The target is the copper chaperone PCu(A)C from Sphingopyxis.

Target sequence: MKYLPLFAVVASAAMLTGCNEAKVAEKPLNVVSGHIVMPAAPDGPAVGYFRVQGGPQPVQLVAVTADLAQRVEMHETKKENGVLTMEELDAADVPAKGELVFKQGGKHLMIWGINGAAVRAGKLPMQFLFTNNNNDRILFDMVIKPAAGAEAGEGDVPLPPSHEGMKH

Starting nanobody, numbered sequentially along the chain: QVKLEESGGGLVQAGRSLRLSCAASEHILSSSILGWFRQAPGKERESVAVIMVVLGLKSYADSVKGRFTISRDNAKKTLYLQMNSLKPEDTAVYYCAADRGGRFIFDSWGQGTQVTVSS

The predicted pose of the binder on its target:
Amino acid sequence: MKYLPLFAVVASAAMLTGCNEAKVAEKPLNVVSGHIVMPAAPDGPAVGYFRVQGGPQPVQLVAVTADLAQRVEMHETKKENGVLTMEELDAADVPAKGELVFKQGGKHLMIWGINGAAVRAGKLPMQFLFTNNNNDRILFDMVIKPAAGAEAGEGDVPLPPSHEGMKH
Amino acid sequence: QVKLEESGGGLVQAGRSLRLSCAASEHILSSSILGWFRQAPGKERESVAVIMVVLGLKSYADSVKGRFTISRDNAKKTLYLQMNSLKPEDTAVYYCAADRGGRFIFDSWGQGTQVTVSS
Repeated sequence: MKYLPLFAVVASAAMLTGCNEAKVAEKPLNVVSGHIVMPAAPDGPAVGYFRVQGGPQPVQLVAVTADLAQRVEMHETKKENGVLTMEELDAADVPAKGELVFKQGGKHLMIWGINGAAVRAGKLPMQFLFTNNNNDRILFDMVIKPAAGAEAGEGDVPLPPSHEGMKH
Repeated sequence: QVKLEESGGGLVQAGRSLRLSCAASEHILSSSILGWFRQAPGKERESVAVIMVVLGLKSYADSVKGRFTISRDNAKKTLYLQMNSLKPEDTAVYYCAADRGGRFIFDSWGQGTQVTVSS
């Protein structure tokens, strides 16, 4: 009589090990955290920060959009002659098996016209478009935080000369 | 309609202090970037200090770091530049400016105020 070890082997540790190994070995391209700091001024832009986990292949982040905002741009803070500047980015690299980080003093989103519904919900749904991702957008709900306590008008407190002197 | 207006310039001895003021509207003060610039005779205009309001950051040119302080008072609708330990090389016309969009394209400028530092 034929055996059933084929089903038992498939249901064995090898099956579970294979699934776990595939999951661990192929970390997917994904947006894994993010938040928005609302502007101090009502008609100013908000700032977005987030982290992308790289997948098996290098890709570029080429667009970030939100149905509940009027405009979203990618920017990078740079230092020229001691003074910080900003430059708009057309794309941002996501290294294979690495990460892309948008953080204060580095790369950031500029976001204009966030709809009141998103503000009341405390989150802004955003869409992240990458090269070589079958035109699939990655969706992530960015947590909305109030403007940082370092609102320049309130403190009149000079920042330290370095980029790491920022307060939240 | 809406303008920037500098004041507080003048002739001052080296080692002394001046405070420049820039009267501005609420609309201008809500800009993404506010800054002070200067232009010495025969030189290109240079950034002195900026408040990147949108990022909550301030920064200073290396030549003025530790001596100059940029600040904003929304209640008084004024941007300030406190200039301490002045040197002859700080002699310039000082301008306040605002960048509404935050792309480092300053679209609003004051008329300038002369600062002259004598030995």

Nothing here has been tested at the bench: all structures and effects on binding are computed.

## Mutant 1: Leu55→Gly

If we introduce Leu55→Gly, we can expect looser binding. In the starting design, our template, this CDR2 leucine rests against target Val47, Met86 and His108, and its backbone hydrogen-bonds to target Gln104. With glycine, no reliable binding arrangement emerges. Removing the side chain probably uncovers a hydrophobic patch and loosens the loop, so the template keeps leucine.

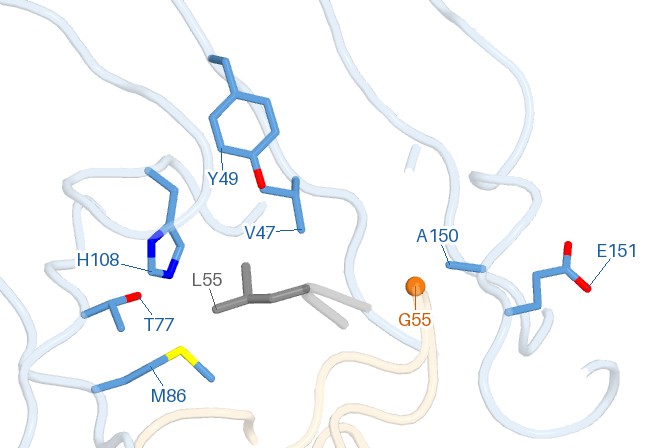
Leu55→Gly on the template's pose near target Val47, Met86 and His108, with the old side chain gray, the new residue orange and target residues blue. Here and below, any dashes link polar atoms that lie close in one sampled model; the text goes by what most predictions agree on, which may be fewer bonds.

## Mutant 2: Ile33→Asn

On this prediction, Ile33→Asn in CDR1 would make binding stronger. Isoleucine packs against target Met86, whereas asparagine only grazes it. The binder repositions: its His27 hydrogen-bonds to target Asp43 as its Arg100 loses a salt bridge there, and its Leu57 and Tyr80 meet target Gln104 and Val157, respectively. The benefit seems to come from this reseating. The mutant becomes the template.

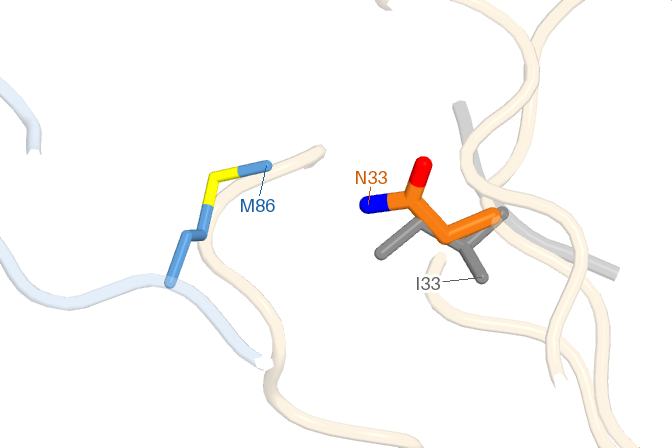
Ile33→Asn beside target Met86.

## Mutant 3: Ser30→Trp and Ser59→Thr

According to the prediction, Ser30→Trp with Ser59→Thr makes the binder much worse at holding the target. Ser30 in CDR1 only brushes target Ala40 and Ala41, but Ser59 in CDR2 sits against target Val83 and Leu84 and hydrogen-bonds to the Leu84 backbone. The mutant has no dependable pose. Either the bulky indole or threonine's extra methyl could crowd the interface, and neither is kept.

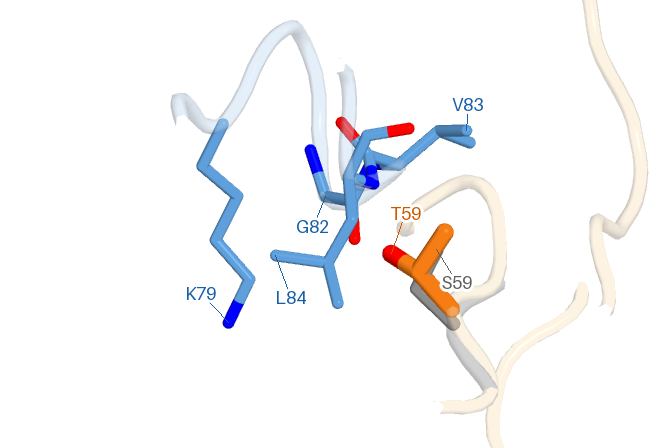
Ser59→Thr on the template's pose, near target Val83 and Leu84.

## Mutant 4: Gly102→Phe and Ile105→Arg

If Gly102→Phe and Ile105→Arg are made in CDR3, the binder is predicted to bind better. Glycine hardly reaches target Met86 and Met110. Phenylalanine packs against both, as well as target Pro45 and Trp112, and its backbone hydrogen-bonds to target His75. In the shifted pose, binder Arg103 gains a salt bridge to target Glu88 and escapes the like charge of target Arg71, while binder Tyr80 loses its contact.

An aromatic ring suits such nonpolar surroundings, and position 105 makes no lasting contact before or after. Phe102 is therefore the likelier cause, though it is not tested alone. Both replacements enter the template.

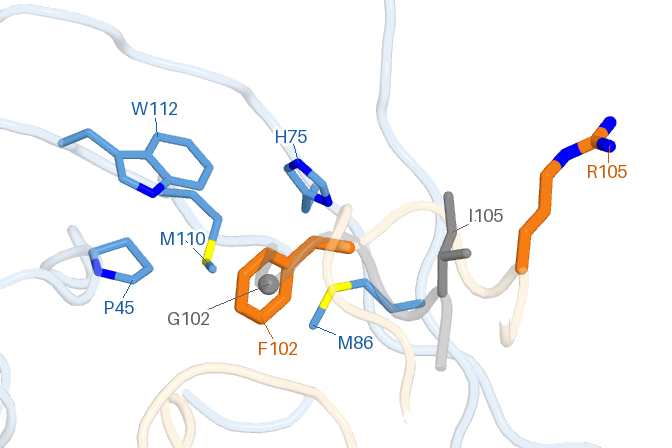
Gly102→Phe and Ile105→Arg, with target Pro45, His75, Met86, Met110 and Trp112.

## Mutant 5: Lys58→Pro and Phe102→Tyr

With Lys58→Pro and Phe102→Tyr, we can expect much looser binding. Tyrosine still meets target Pro45, Met110 and Trp112, but loses Met86 and the bond to His75. Position 58 in CDR2 goes from slight contact to no steady contact. As the pose moves, binder Leu55 leaves target Val47 and Met86, and binder Leu57 leaves target Gln104. The hydroxyl may fit poorly among nonpolar groups, or proline may distort CDR2. The template stands.

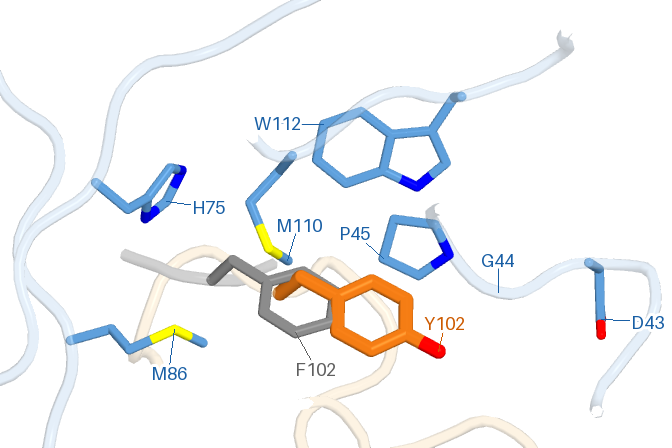
Phe102→Tyr among target Pro45, His75, Met86, Met110 and Trp112.

## Mutant 6: Val54→Leu and Phe102→Ser

On this prediction, Val54→Leu with Phe102→Ser would make binding far weaker. Val54 in CDR2 touches target Pro45 and Val47, while leucine retains only Pro45. Serine scarcely reaches the surface that Phe102 covers and loses the bond to target His75. The binder shifts, returning its Arg103 to the vicinity of target Arg71. Lost aromatic packing is a plausible cause, though leucine may contribute. Neither is retained.

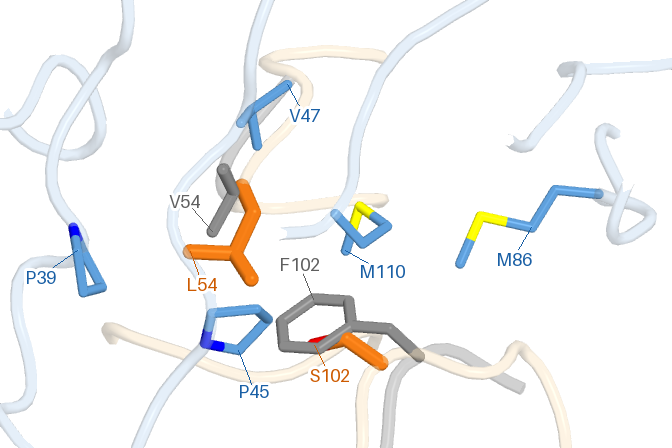
Val54→Leu and Phe102→Ser near target Pro45, Val47, Met86 and Met110, with the template laid onto the mutant's pose.

## Mutant 7: Val53→Asp and Phe104→Lys

According to the prediction, Val53→Asp with Phe104→Lys leaves the binder worse at holding the target. Phe104 in CDR3 lies against target Leu84 and Thr85. Lysine keeps Thr85, forms salt bridges with target Glu80 and Glu87, and bonds backbone to backbone with target Met86. However, the pose changes and binder His27 loses target Asp43.

Position 53 makes no steady contact in either form, so the contacts explain little. Exposed salt bridges often barely repay the water they displace, and aspartate might unsettle CDR2. The template is unchanged.

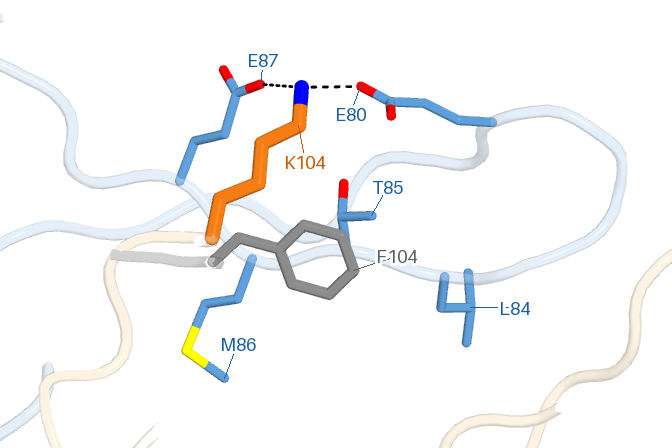
Phe104→Lys with target Glu80, Leu84, Thr85, Met86 and Glu87.

## Mutant 8: Leu55→Ser and Ser59→Leu

If Leu55→Ser and Ser59→Leu are made, the binder is expected to bind far worse. No trustworthy pose is found. Serine is probably too small and polar to cover target Val47, Met86 and His108, and leucine has no hydroxyl to offer the backbone of target Leu84. Only position 55 has been shown sensitive on its own. Both replacements are dropped.

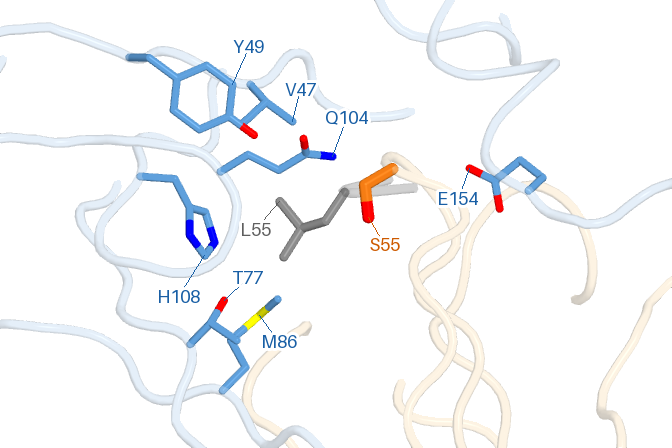
Leu55→Ser on the template's pose, near target Val47, Met86 and His108.

## Mutant 9: Lys58→Thr

If we introduce Lys58→Thr, we can expect roughly steady binding. Lysine just skims target Leu84 and Glu154, whereas threonine packs against target Val157. In the altered pose, binder Phe102 trades target Met86 and Met110 for Gly44, binder His27 loses its hydrogen bond, and binder Arg103 nears target Arg71. The contacts do not show why these changes cancel out. The template keeps lysine.

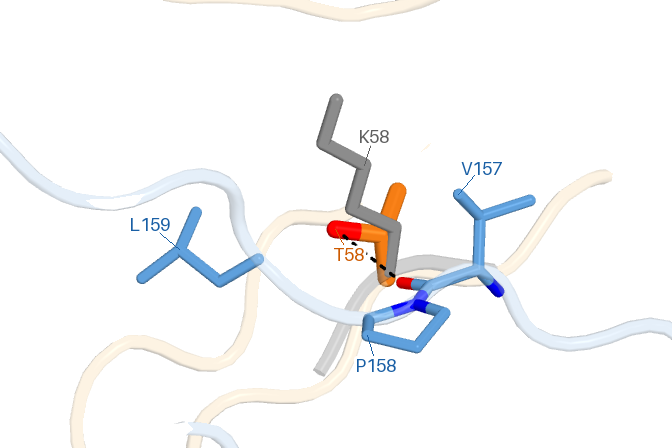
Lys58→Thr beside target Val157, Pro158 and Leu159, with the template laid onto the mutant's pose.

## Mutant 10: Val53→Pro and Gly56→Arg

On this prediction, Val53→Pro with Gly56→Arg would make binding stronger. Gly56 in CDR2 has only glancing contact with target Gln104 and Gly153. Arginine bonds to Gln104 through its backbone and also hydrogen-bonds to the backbone of target Ala148 and Gly149, a role suited to a long side chain rich in donors. Proline, like valine, has no steady target contact but may stiffen the loop. Their shares cannot be separated, and both join the template.

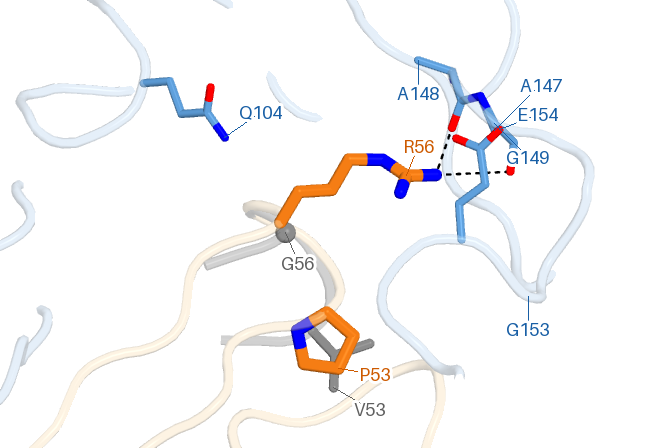
Gly56→Arg and Val53→Pro, with target Gln104, Ala148 and Gly149.

## Mutant 11: Lys58→Thr and Phe104→Gly

According to the prediction, Lys58→Thr with Phe104→Gly makes the binder about as good at holding the target as before. Thr58 grazes target Val157, where lysine has no steady partner. Gly104 gives up the ring's packing on target Thr85 and only brushes Met86. Binder His27 and Arg56 lose their bonds to target Asp43 and Ala148, respectively. The ring at 104 thus appears dispensable here, but without a gain the template stays.

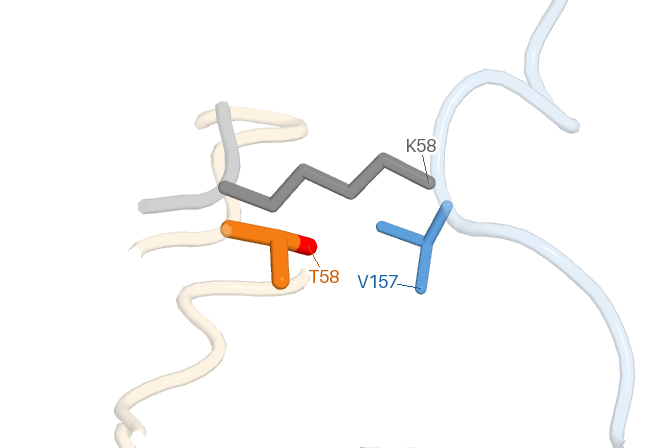
Lys58→Thr beside target Val157.

## Mutant 12: Asn33→Thr and Phe104→Gly

If Asn33→Thr and Phe104→Gly are made, the binder is predicted to bind much worse. In the template, Asn33 lightly touches target Met86 and Phe104 rests on target Thr85; the mutant finds no convincing pose. Since Gly104 is tolerated alongside Thr58, suspicion falls on Thr33 or on this pairing. Threonine, like the original isoleucine, branches at its β-carbon, a shape that may fit poorly here. Neither replacement is carried forward.

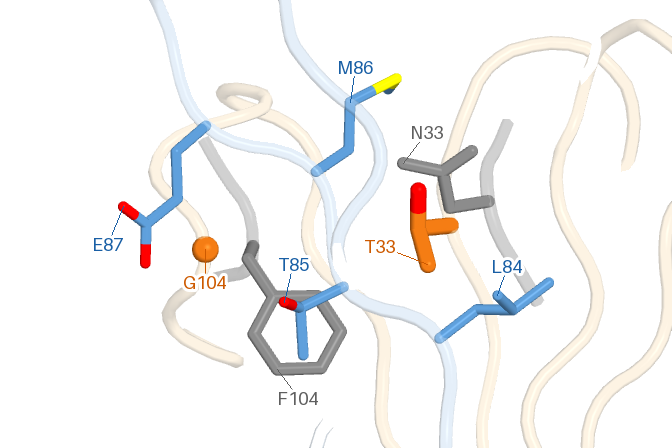
Phe104→Gly and Asn33→Thr, with target Leu84, Thr85, Met86 and Glu87.

## Mutant 13: Val50→Leu and Leu57→Met

With Val50→Leu and Leu57→Met in CDR2, we can expect far looser binding. Val50 packs on target Val83, which the larger leucine hardly touches. Met57 keeps target Gln104 but exchanges Leu84 for Gly105. Binder Phe104 gains target Met86, yet binder Met52 loses target Thr85, and the bonds to target Asp43 and Ala148 disappear. Both replacements preserve hydrophobic character, which suggests that shape matters along this target strand. The template is retained.

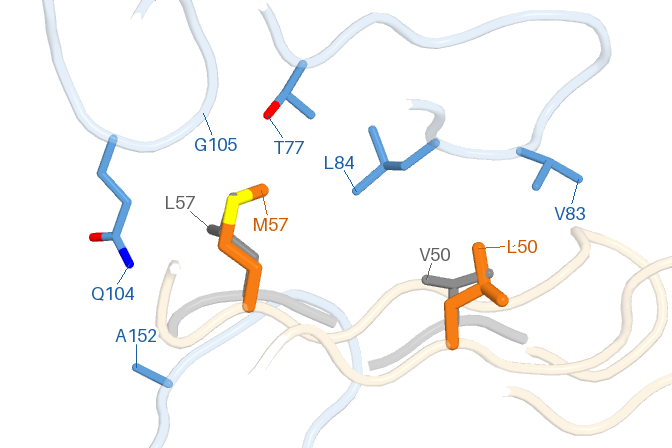
Val50→Leu and Leu57→Met, with target Val83, Leu84, Gln104 and Gly105.

## Mutant 14: Ser59→Asn and Arg103→Lys

On this prediction, Ser59→Asn with Arg103→Lys would make binding much weaker. Asparagine preserves serine's packing and its bond to the target Leu84 backbone. Arg103 pairs with target Glu73 and Glu88, but lysine holds only Glu88. Binder Asp62 also loses a backbone bond to target Asn81, while binder Leu57 gains target Gly105. Arginine's broad guanidinium may span the carboxylates better, though the larger residue at 59 could share the blame. Neither is adopted.

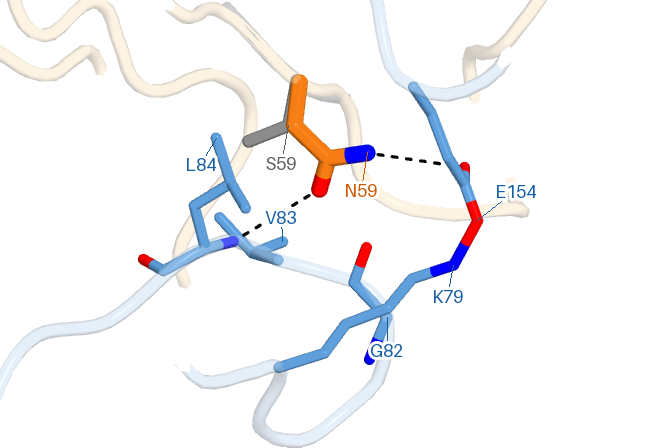
Ser59→Asn near target Val83 and Leu84, with the template laid onto the mutant's pose.

## Mutant 15: Ser31→Asn

According to the prediction, Ser31→Asn leaves the binder's hold on the target essentially unchanged. This CDR1 serine skirts the target loop at Ala41, Asp43 and Gly44, and asparagine is similarly marginal at Ala41, Gly44 and Pro45. Binder Lys58 picks up target Asp156. One small polar residue seems as good as the other at this edge, and serine stays.

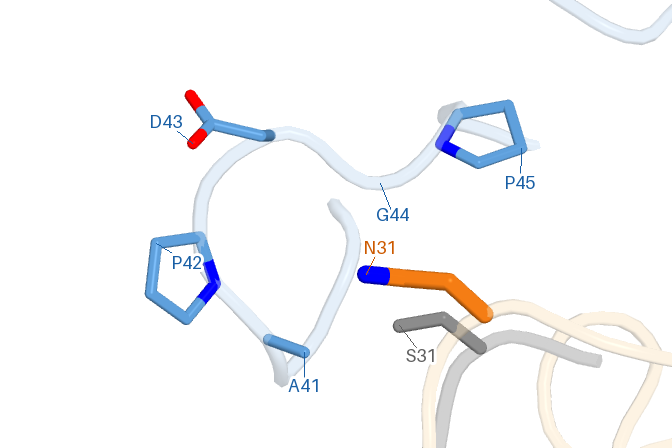
Ser31→Asn beside the target loop from Ala41 to Pro45.

## Mutant 16: Ser59→Arg and Phe102→Asn

If Ser59→Arg and Phe102→Asn are made, the binder is expected to bind far worse. No credible pose remains. Arginine may be too large for serine's place against target Val83 and Leu84, and polar asparagine is a poor substitute for a ring against target Pro45, Met86, Met110 and Trp112. Either could account for the loss, and the template stands.

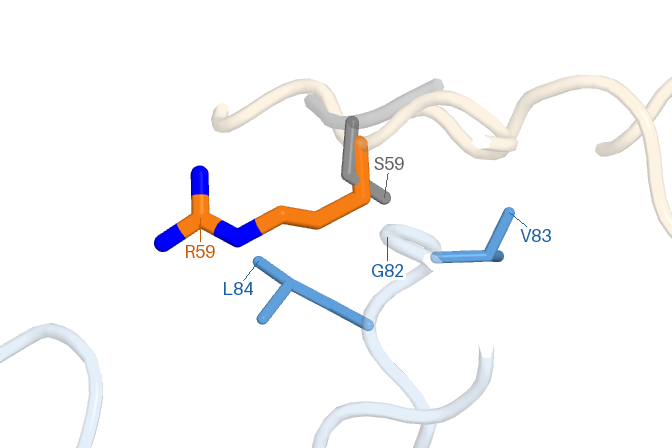
Ser59→Arg on the template's pose, near target Gly82, Val83 and Leu84.

## What the target asks of a binder

The best design is mutant 10, carrying Ile33→Asn, Val53→Pro, Gly56→Arg, Gly102→Phe and Ile105→Arg. It is predicted to bind far better than the starting nanobody, with a confidently modelled interface.

Final sequence: QVKLEESGGGLVQAGRSLRLSCAASEHILSSSNLGWFRQAPGKERESVAVIMPVLRLKSYADSVKGRFTISRDNAKKTLYLQMNSLKPEDTAVYYCAADRGFRFRFDSWGQGTQVTVSS

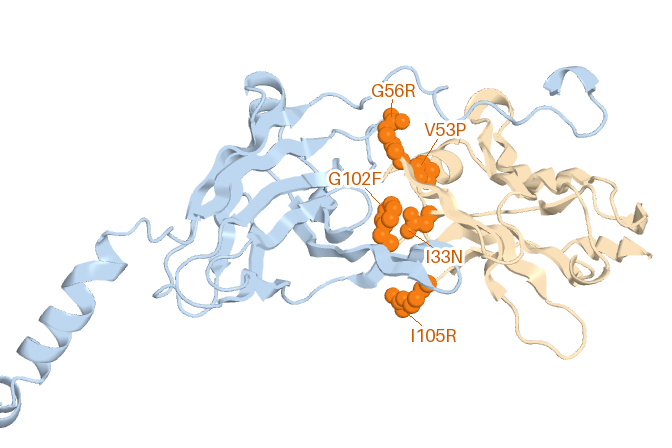
The final complex, with the target pale blue, the binder pale orange and side chains that differ from the start as orange spheres.

The predictions favor hydrophobic cover for the surface around target Met86. Binder Leu55 lies against target Val47, Met86 and His108, and binder Phe102 against target Pro45, Met86, Met110 and Trp112, with binder Val54 alongside. Along the target strand from Val83 to Met86, they favor the binder's existing fit of Val50, Met52, Leu57 and a small, hydrogen-bonding Ser59.

Around this core, the favored binder residues are Arg103 for target Glu73 and Glu88, Arg56 for the backbone of target Ala148 and Gly149, and asparagine at 33. Binder positions 31, 58 and 104 tolerate at least some change.

The predictions argue against small or polar residues at binder positions 55 and 102, larger ones at 59, β-branched ones at 33, and reshaping the side chains at 50 and 57. Most of these warnings come from paired replacements, so they are less certain than the preference for leucine over glycine at 55 and asparagine over isoleucine at 33.